The target is a bacterial SAM-dependent methyltransferase, possibly a single domain of the protein.

Target sequence: MTRKPVSAGKSSFDLIDFTVFVNALDLSGPIVLLDMACGAGSYAIEIARQLRESGRVVALDLWEAGIDKLRLRAGSLGLDNIEAAVCDVSRKMPLDDGSVDICLMATVLHDLVEDGTDRETLEEMVRVLKPAGRLAVVEFKKMPGPPGPPEKVRLSAEELNGLLEPFGFVSRNTVALGTATYLSIFQRGQGQQPHLRP

Starting nanobody: QVQLVESGGGSAQPGGSLRLSCAVSGSTRNINFAGWFRQAPGKQRELVARIGRFLLQGNYADSVKGRFTISRDNGWNTVYLQSNSLKPEDSAVYYCNVIMRDSGEYGRYDYWGQGTQVTVSS

In silico complex, binder last:
């Protein structure tokens, strides 16, 4: 495996205010959301519970045991709106072009940058994302100390903007999710659709 | 609602192949998953393969991985199970299943076909 292995099963979900996350992301309507590198699926499960009868989550991760855990938990909760598969998201994802409304990268992108696989991953994400789609990135604030990776590999909101601009993304909103984490939401610059506004 | 009708079962020699088909009629727009299950005498019904609406690849039981392939058309009118390299242990009644949301009281409904027998000689 050419990717840096990470501690399988670790999740930033415990480090975020999920109410703030859901409010900022706007999950109204028949949303298809892709959880890229989902781990054992903490985000996928809770997002699927917020989505109404028409909303769907697709969850991909290289960690086979994590995907198995996600499937079992979804089944035990009676959730019928999560599709999960073992997949290296830095390679071709088993999804059609333009099939997804929202892509989520929850505390994954800094690892992809460190591994040098961010370009391939972002190109594949753009392929599967609808022209009017959104990208949601959860990352660690650029600050010393735990929790999270060393400060030097963390990505500030400005660094995210610079990384994503060449792929046609424009920052819409950035909010803190807690003391250590933030959410940045990006819209594709062409074919934009107005989403709900206050 | 949907109706499911399986076909393509029958007898095979070890190492042979069968292609099972499931014709799906009715309103298919709310189908989230289609799958094949099997039940041998004295055993519980077990999942063989499942495919969803968005992911292009199926999920398989370990006992059939690499030998069986599930597929469907884009309209969900037909779901297939290509069963290669058959073994006597694959002998069972095979059932088509779909999972969908229905407009009734709540979300999830499972629909089942009548089953088709697969018999692999020993």
């Amino acid at each position: 495996m050419t990717r840096k292995p990470v501690s399988a099963g670790k999740s930033s979900f415990d480090l975020i205010d999920f109410t703030v996350f859901v409010n900022a992301l706007d999950l109204s309507g028949p949303i298809v959301l892709l959880d890229m590198a989902c781990g054992a699926g903490s985000y996928a499960i809770e997002i699927a519970r917020q989505l109404r009868e028409s909303g769907r989550v697709v969850a991909l991760d290289l960690w086979e045991a994590g995907i198995d855990k996600l499937r079992l938990r979804a089944g035990s909760l009676g959730l019928d709106n999560i599709e999960a598969a073992v997949c290296d998201v830095s390679r071709k994802m088993p999804l059609d072009d333009g099939s997804v409304d929202i892509c989520l990268m929850a505390t994954v992108l800094h690892d992809l940058v460190e591994d040098g696989t961010d370009r391939e991953t972002l190109e594949e994400m753009v392929r599967v994302l609808k022209p009017a789609g959104r990208l949601a990135v959860v990352e660690f604030k650029k600050m010393p100390g735990p929790p999270g990776p060393p400060e030097k590999v963390r990505l500030s909101a400005e660094e995210l903007n610079g990384l994503l601009e060449p792929f046609g993304f424009v920052s819409r909103n950035t909010v803190a999710l807690g003391t250590a984490t933030y959410l940045s939401i990006f819209q594709r610059g062409q074919g934009q659709q107005p989403h709900l506004r206050p | 609602q949907v109706q499911l009708v399986e076909s393509g079962g029958g007898s095979a020699q070890p190492g042979g192949s069968l292609r099972l088909s499931c014709a799906v009629s009715g309103s298919t727009r709310n189908i989230n998953f289609a799958g094949w299950f099997r039940q041998a005498p004295g055993k519980q019904r077990e999942l063989v393969a499942r495919i969803g609406r968005f992911l292009l690849q199926g999920n398989y039981a370990d006992s059939v991985k690499g030998r069986f392939t599930i597929s469907r058309d884009n309209g969900w009118n037909t779901v297939y199970l290509q069963s290669n390299s058959l073994k006597p242990e694959d002998s069972a009644v095979y059932y088509c299943n779909v999972i969908m949301r229905d407009s009734g009281e709540y979300g999830r409904y499972d629909y089942w076909g009548q089953g088709t027998q697969v018999t692999v000689s020993s």

The site combines a strand surface (target V32, R56, V58 and E83 to A85) with loops carrying target E53, D80 and P94 to D96. Numbering is sequential along each chain and follows no antibody scheme. All structures and changes in binding described here are computed, not measured.

## Candidate 1: N32V/R108L

Carrying N32V/R108L, the binder is predicted to bind far less readily than the starting design. In CDR1, N32 hydrogen-bonds to target R56 and the backbone of target D80, while R108 in CDR3 rests against that aspartate. Valine cannot make these side-chain bonds, but the candidate has no reliable pose to show which mutation is responsible.

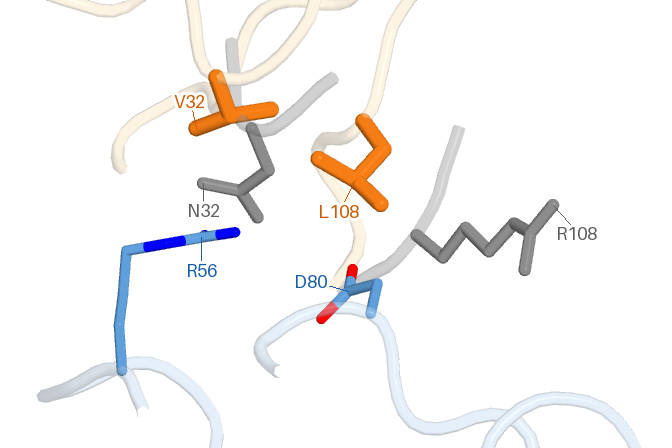
N32V/R108L beside target R56 and D80, with old side chains gray, new ones orange and target residues blue. Only one of the repeated predictions is pictured each time, with dashes for its possible hydrogen bonds; the description keeps to bonds found in a majority of the models.

## Candidate 2: G107L/R108L

Modeling suggests that G107L/R108L greatly loosens binding versus the best design so far. Both CDR3 positions originally lie by target D80, which G107 only grazes, and the candidate cannot be placed with confidence. Two leucines may suit this acidic spot poorly, though neither is tested alone.

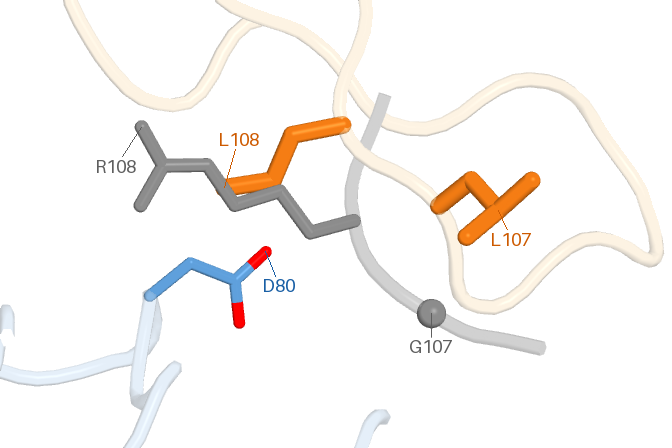
G107L/R108L beside target D80.

## Candidate 3: N32L/F54L

With N32L/F54L, predicted association seems to hold, and the starting design stays. Binder L32 trades the asparagine's hydrogen bonds for packing against target D80. In CDR2, L54 keeps the phenylalanine's contacts with target V32, R56, V58 and E83, suggesting that the ring is dispensable. A new salt bridge from binder R101 to target E53 may offset some losses.

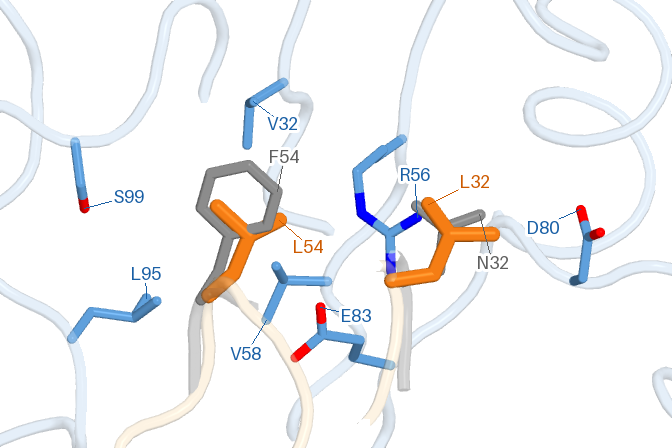
N32L/F54L among target V32, R56, V58, D80 and E83.

## Candidate 4: N32I/F33Y

Relative to the best design so far, N32I/F33Y is expected to bind worse. In CDR1, Y33 still lies against target E83 and adds hydrogen bonds to the target backbone at D80 and I82. Binder I32, however, only brushes the surface, and losing the asparagine's bonds may outweigh the tyrosine's additions.

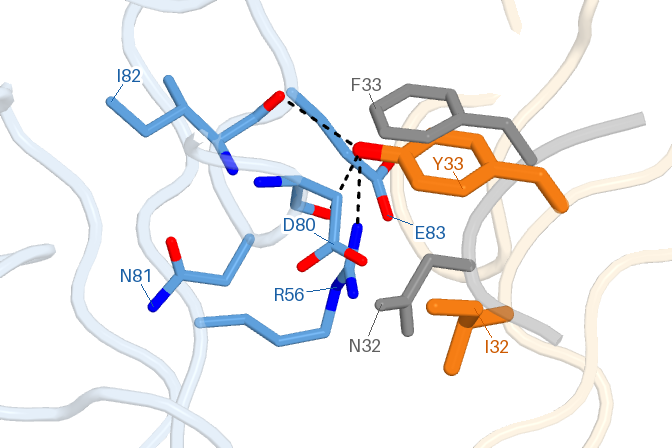
N32I/F33Y near target R56, D80, I82 and E83.

## Candidate 5: N32E/L56N

Given N32E/L56N, the binder is predicted to engage the target much less readily. No dependable pose emerges, so the reasons are inferred. Glutamate would bring negative charge near target D80, while asparagine would give up the nonpolar packing of CDR2 L56 against target P94, L95 and D96.

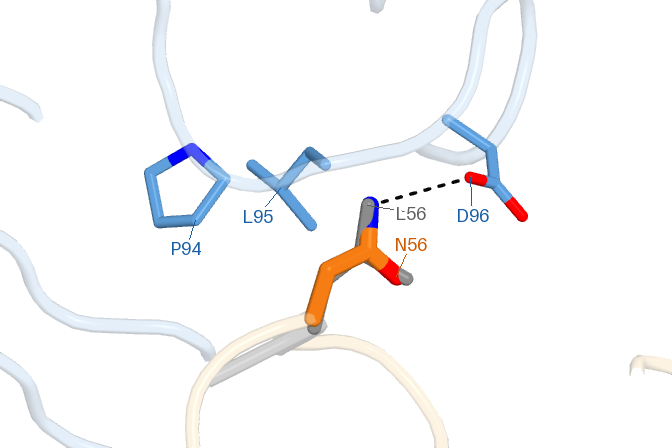
L56N beside target P94, L95 and D96.

## Candidate 6: R29S/Q57I

The modeled complex suggests that R29S/Q57I tightens binding, and both mutations are carried forward. In CDR2, Q57 touches target P94, whereas I57 also reaches target A85, a nonpolar pair that plausibly suits isoleucine. CDR1 position 29 makes no persistent contact before or after, but its contribution cannot be excluded.

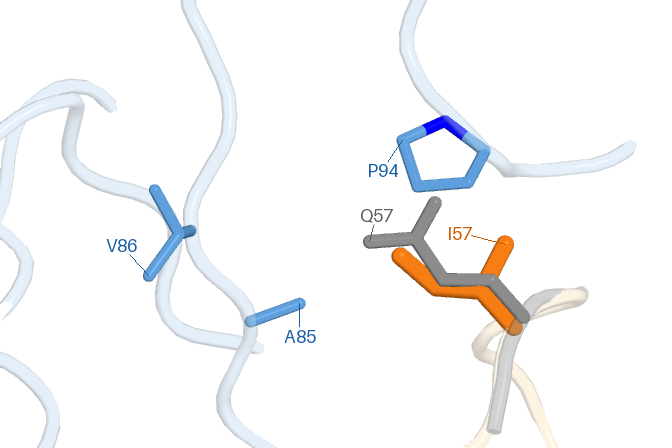
Q57I beside target A85, V86 and P94.

## Candidate 7: N30G/F54L

With N30G/F54L, computed association seems to improve, making this the best design so far. Position 30 in CDR1 has no stable target contact in either form. Binder L54 preserves the packing against target V32, R56, V58 and E83, along with its backbone hydrogen bond to that glutamate. The contacts do not explain the gain.

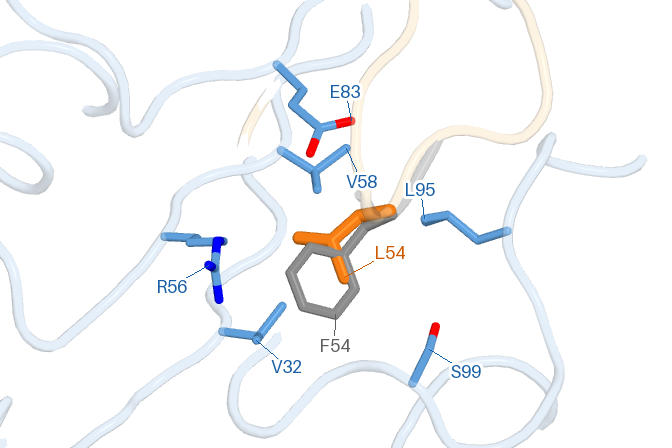
F54L among target V32, R56, V58 and E83.

## Candidate 8: F33H/L56R

Against the best design so far, F33H/L56R is predicted to bind worse. Binder F33 packs against target D80 and E83, which histidine merely skims. The new arginine keeps the contacts with target P94 and forms a salt bridge with target D96, but leaves target L95. The charge pair apparently cannot repay the combined loss of packing.

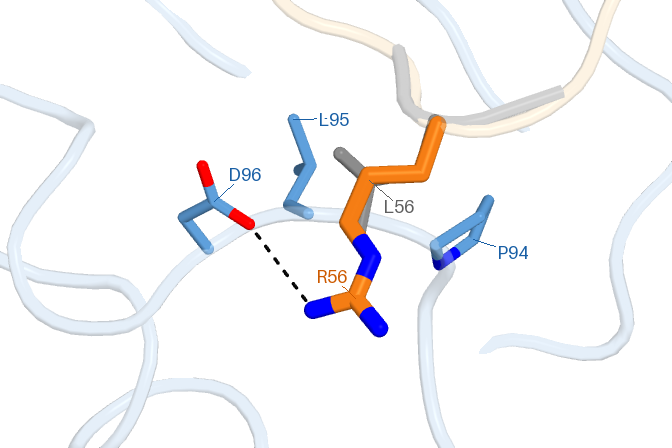
L56R beside target P94, L95 and D96.

## Candidate 9: L55A/G104N

Carrying L55A/G104N, the binder is expected to bind far less readily. L55 in CDR2 spans target V58, E83, A84, A85 and L95, while G104 in CDR3 hardly meets target E53. Alanine would leave much of that largely nonpolar patch uncovered. This is a plausible cause, although the mutations are paired and the new pose is uncertain.

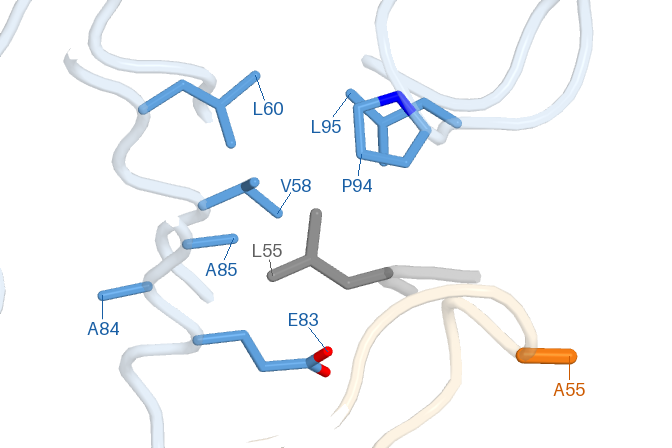
L55A, laid onto the earlier design's pose, among target V58, E83, A84, A85 and L95.

## Candidate 10: R53F

The modeled complex suggests that R53F loosens binding versus the best design so far. This CDR2 mutation removes a positive charge near target R56, packs a ring against that residue and keeps the backbone bond to target E83. Yet binder L54 loses its packing on target E83, and binder L55 and I57 lose target A85. Disturbing these neighbors may cost more than relieving the repulsion gains.

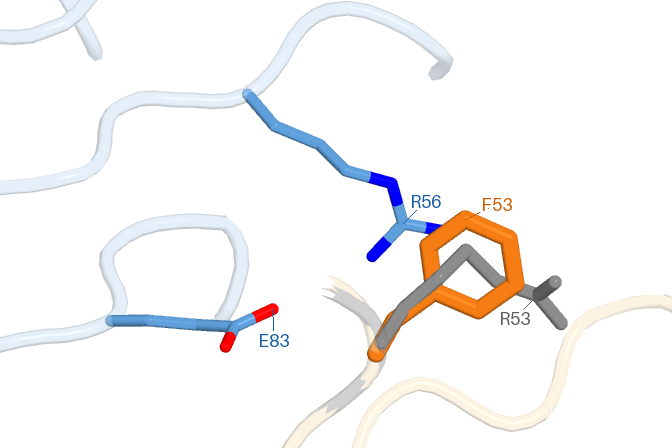
R53F beside target R56 and E83.

## Candidate 11: G52P

With G52P, predicted association improves, and the mutation is kept. Glycine at this CDR2 position scarcely reaches target E83, whereas proline sits against it. The backbones of binder S29 and I31 now hydrogen-bond to target R56, and framework R72 forms a salt bridge with target D96. Binder F33 loses its packing on target E83, as L55 and I57 do on target A85. Proline may stiffen the loop in a shape that seats the binder better overall.

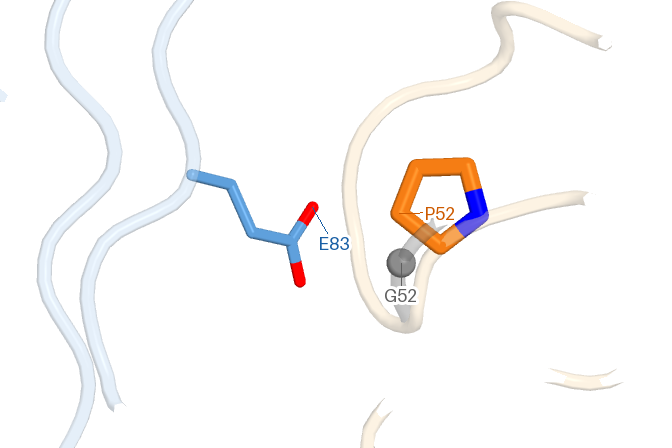
G52P beside target E83.

## Candidate 12: P52N

Relative to the best design so far, P52N is expected to bind far worse. The proline that rests on target E83 is gone, and no trustworthy pose remains. Asparagine, like glycine, lacks proline's backbone constraint, which fits a role for loop shape.

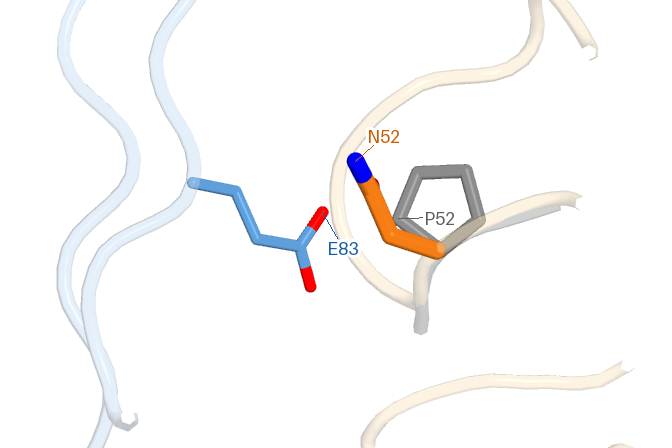
P52N, laid onto the earlier design's pose, beside target E83.

## Candidate 13: G30N/N32I

Given G30N/N32I, the binder is predicted to bind less readily. Binder position 30 loses a glancing contact with target R56, and I32 lacks the hydrogen bonds to target R56 and D80. The backbone bonds from binder S29 and I31 also disappear, suggesting that the pair unsettles CDR1 around the target arginine.

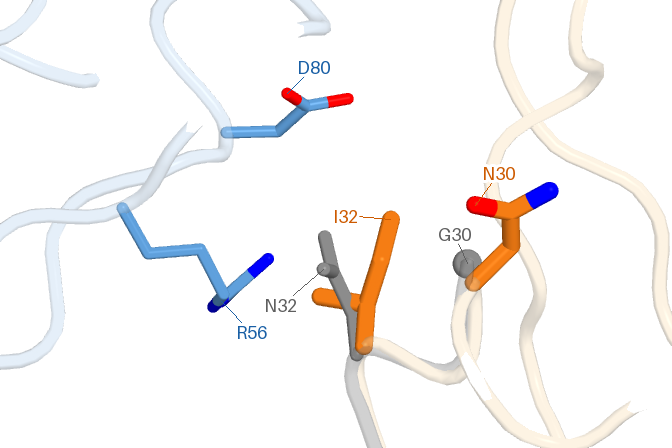
G30N/N32I near target R56 and D80.

## Candidate 14: N32V/D102S

The modeled complex suggests that N32V/D102S sharply loosens binding. Binder V32 only grazes target R56 and D80, the asparagine's former partners. In CDR3, D102S loses a backbone hydrogen bond to target D80, and R101 loses its bond to the backbone of target G55. Weakening the hold of both loops together may explain the large drop.

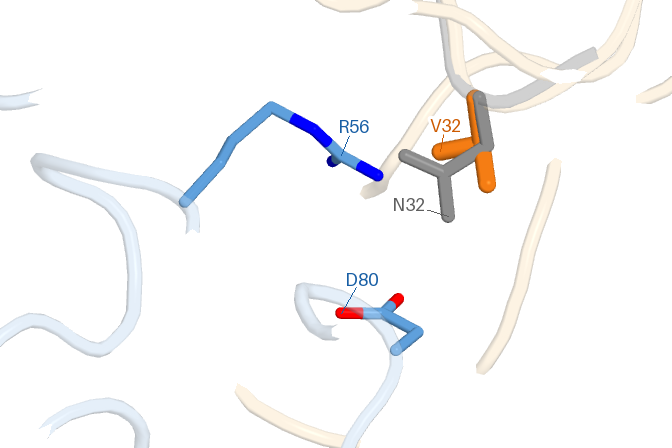
N32V beside target R56 and D80.

## Candidate 15: R53W/L55F

With R53W/L55F, computed association seems to deteriorate severely. Beforehand, binder R53 lies against target R56, binder L55 covers the patch around target V58, and both bond through their backbones to target E83. The bulky rings may not fit here, but the candidate's placement is too uncertain to tell.

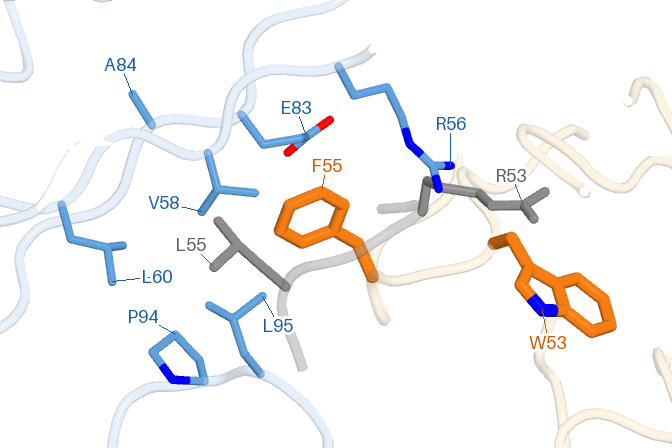
R53W/L55F among target R56, V58, E83, A84 and L95.

## Candidate 16: E105T

Compared with the best design so far, E105T is predicted to bind much worse. Neither residue at this CDR3 position contacts the target consistently. However, binder R101 loses hydrogen bonds to the backbone of target R52 and E53, and framework N74 leaves target D96. The glutamate may act indirectly by supporting the shape of CDR3.

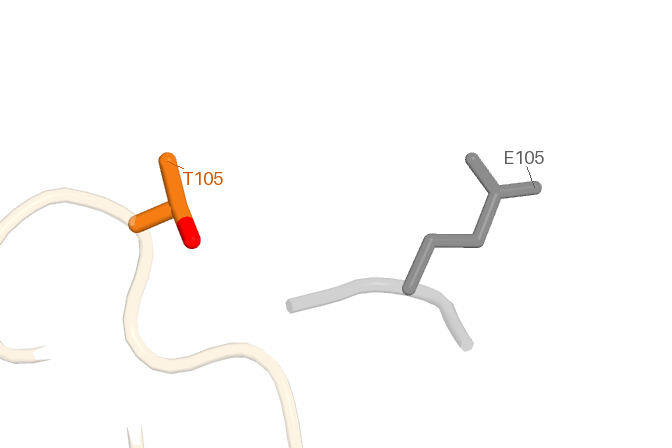
E105T, with the old binder laid onto the new pose and no target residue close enough to draw.

## The resulting design

The best design overall is candidate 11, which carries R29S/N30G/G52P/F54L/Q57I. It is predicted to bind far better than the starting design, and its interface is modeled with confidence.

Final sequence: QVQLVESGGGSAQPGGSLRLSCAVSGSTSGINFAGWFRQAPGKQRELVARIPRLLLIGNYADSVKGRFTISRDNGWNTVYLQSNSLKPEDSAVYYCNVIMRDSGEYGRYDYWGQGTQVTVSS

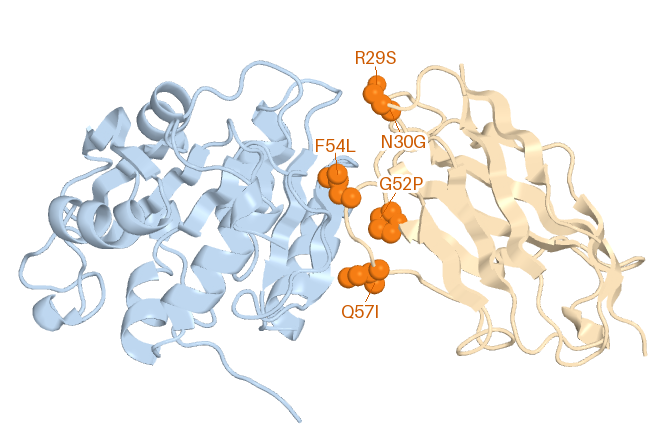
The final complex, with the target pale blue, the binder pale orange and side chains that differ from the start as orange spheres.

## What this target wants

The predictions favor a largely aliphatic CDR2 across the target's strands and P94 loop: proline at 52, leucines at 54 to 56 and isoleucine at 57, with backbone hydrogen bonds to target E83 and P94. Of the retained mutations, only G52P shows its benefit in isolation.

Around this core, they favor polar contacts. Binder N32 and the CDR1 backbone hold target R56, binder R101 and D102 engage target D80, and framework R72 pairs with target D96. Binder R53 and E105 are worth keeping, despite the nearby like charge of the first and the lack of steady contact from the second.

The predictions disfavor asparagine at binder position 52 and aromatic residues at 53. On the weaker evidence of paired mutations, they also argue against resizing L55, making L56 polar or placing leucines at 107 and 108. No candidate that replaces binder N32 improves predicted binding.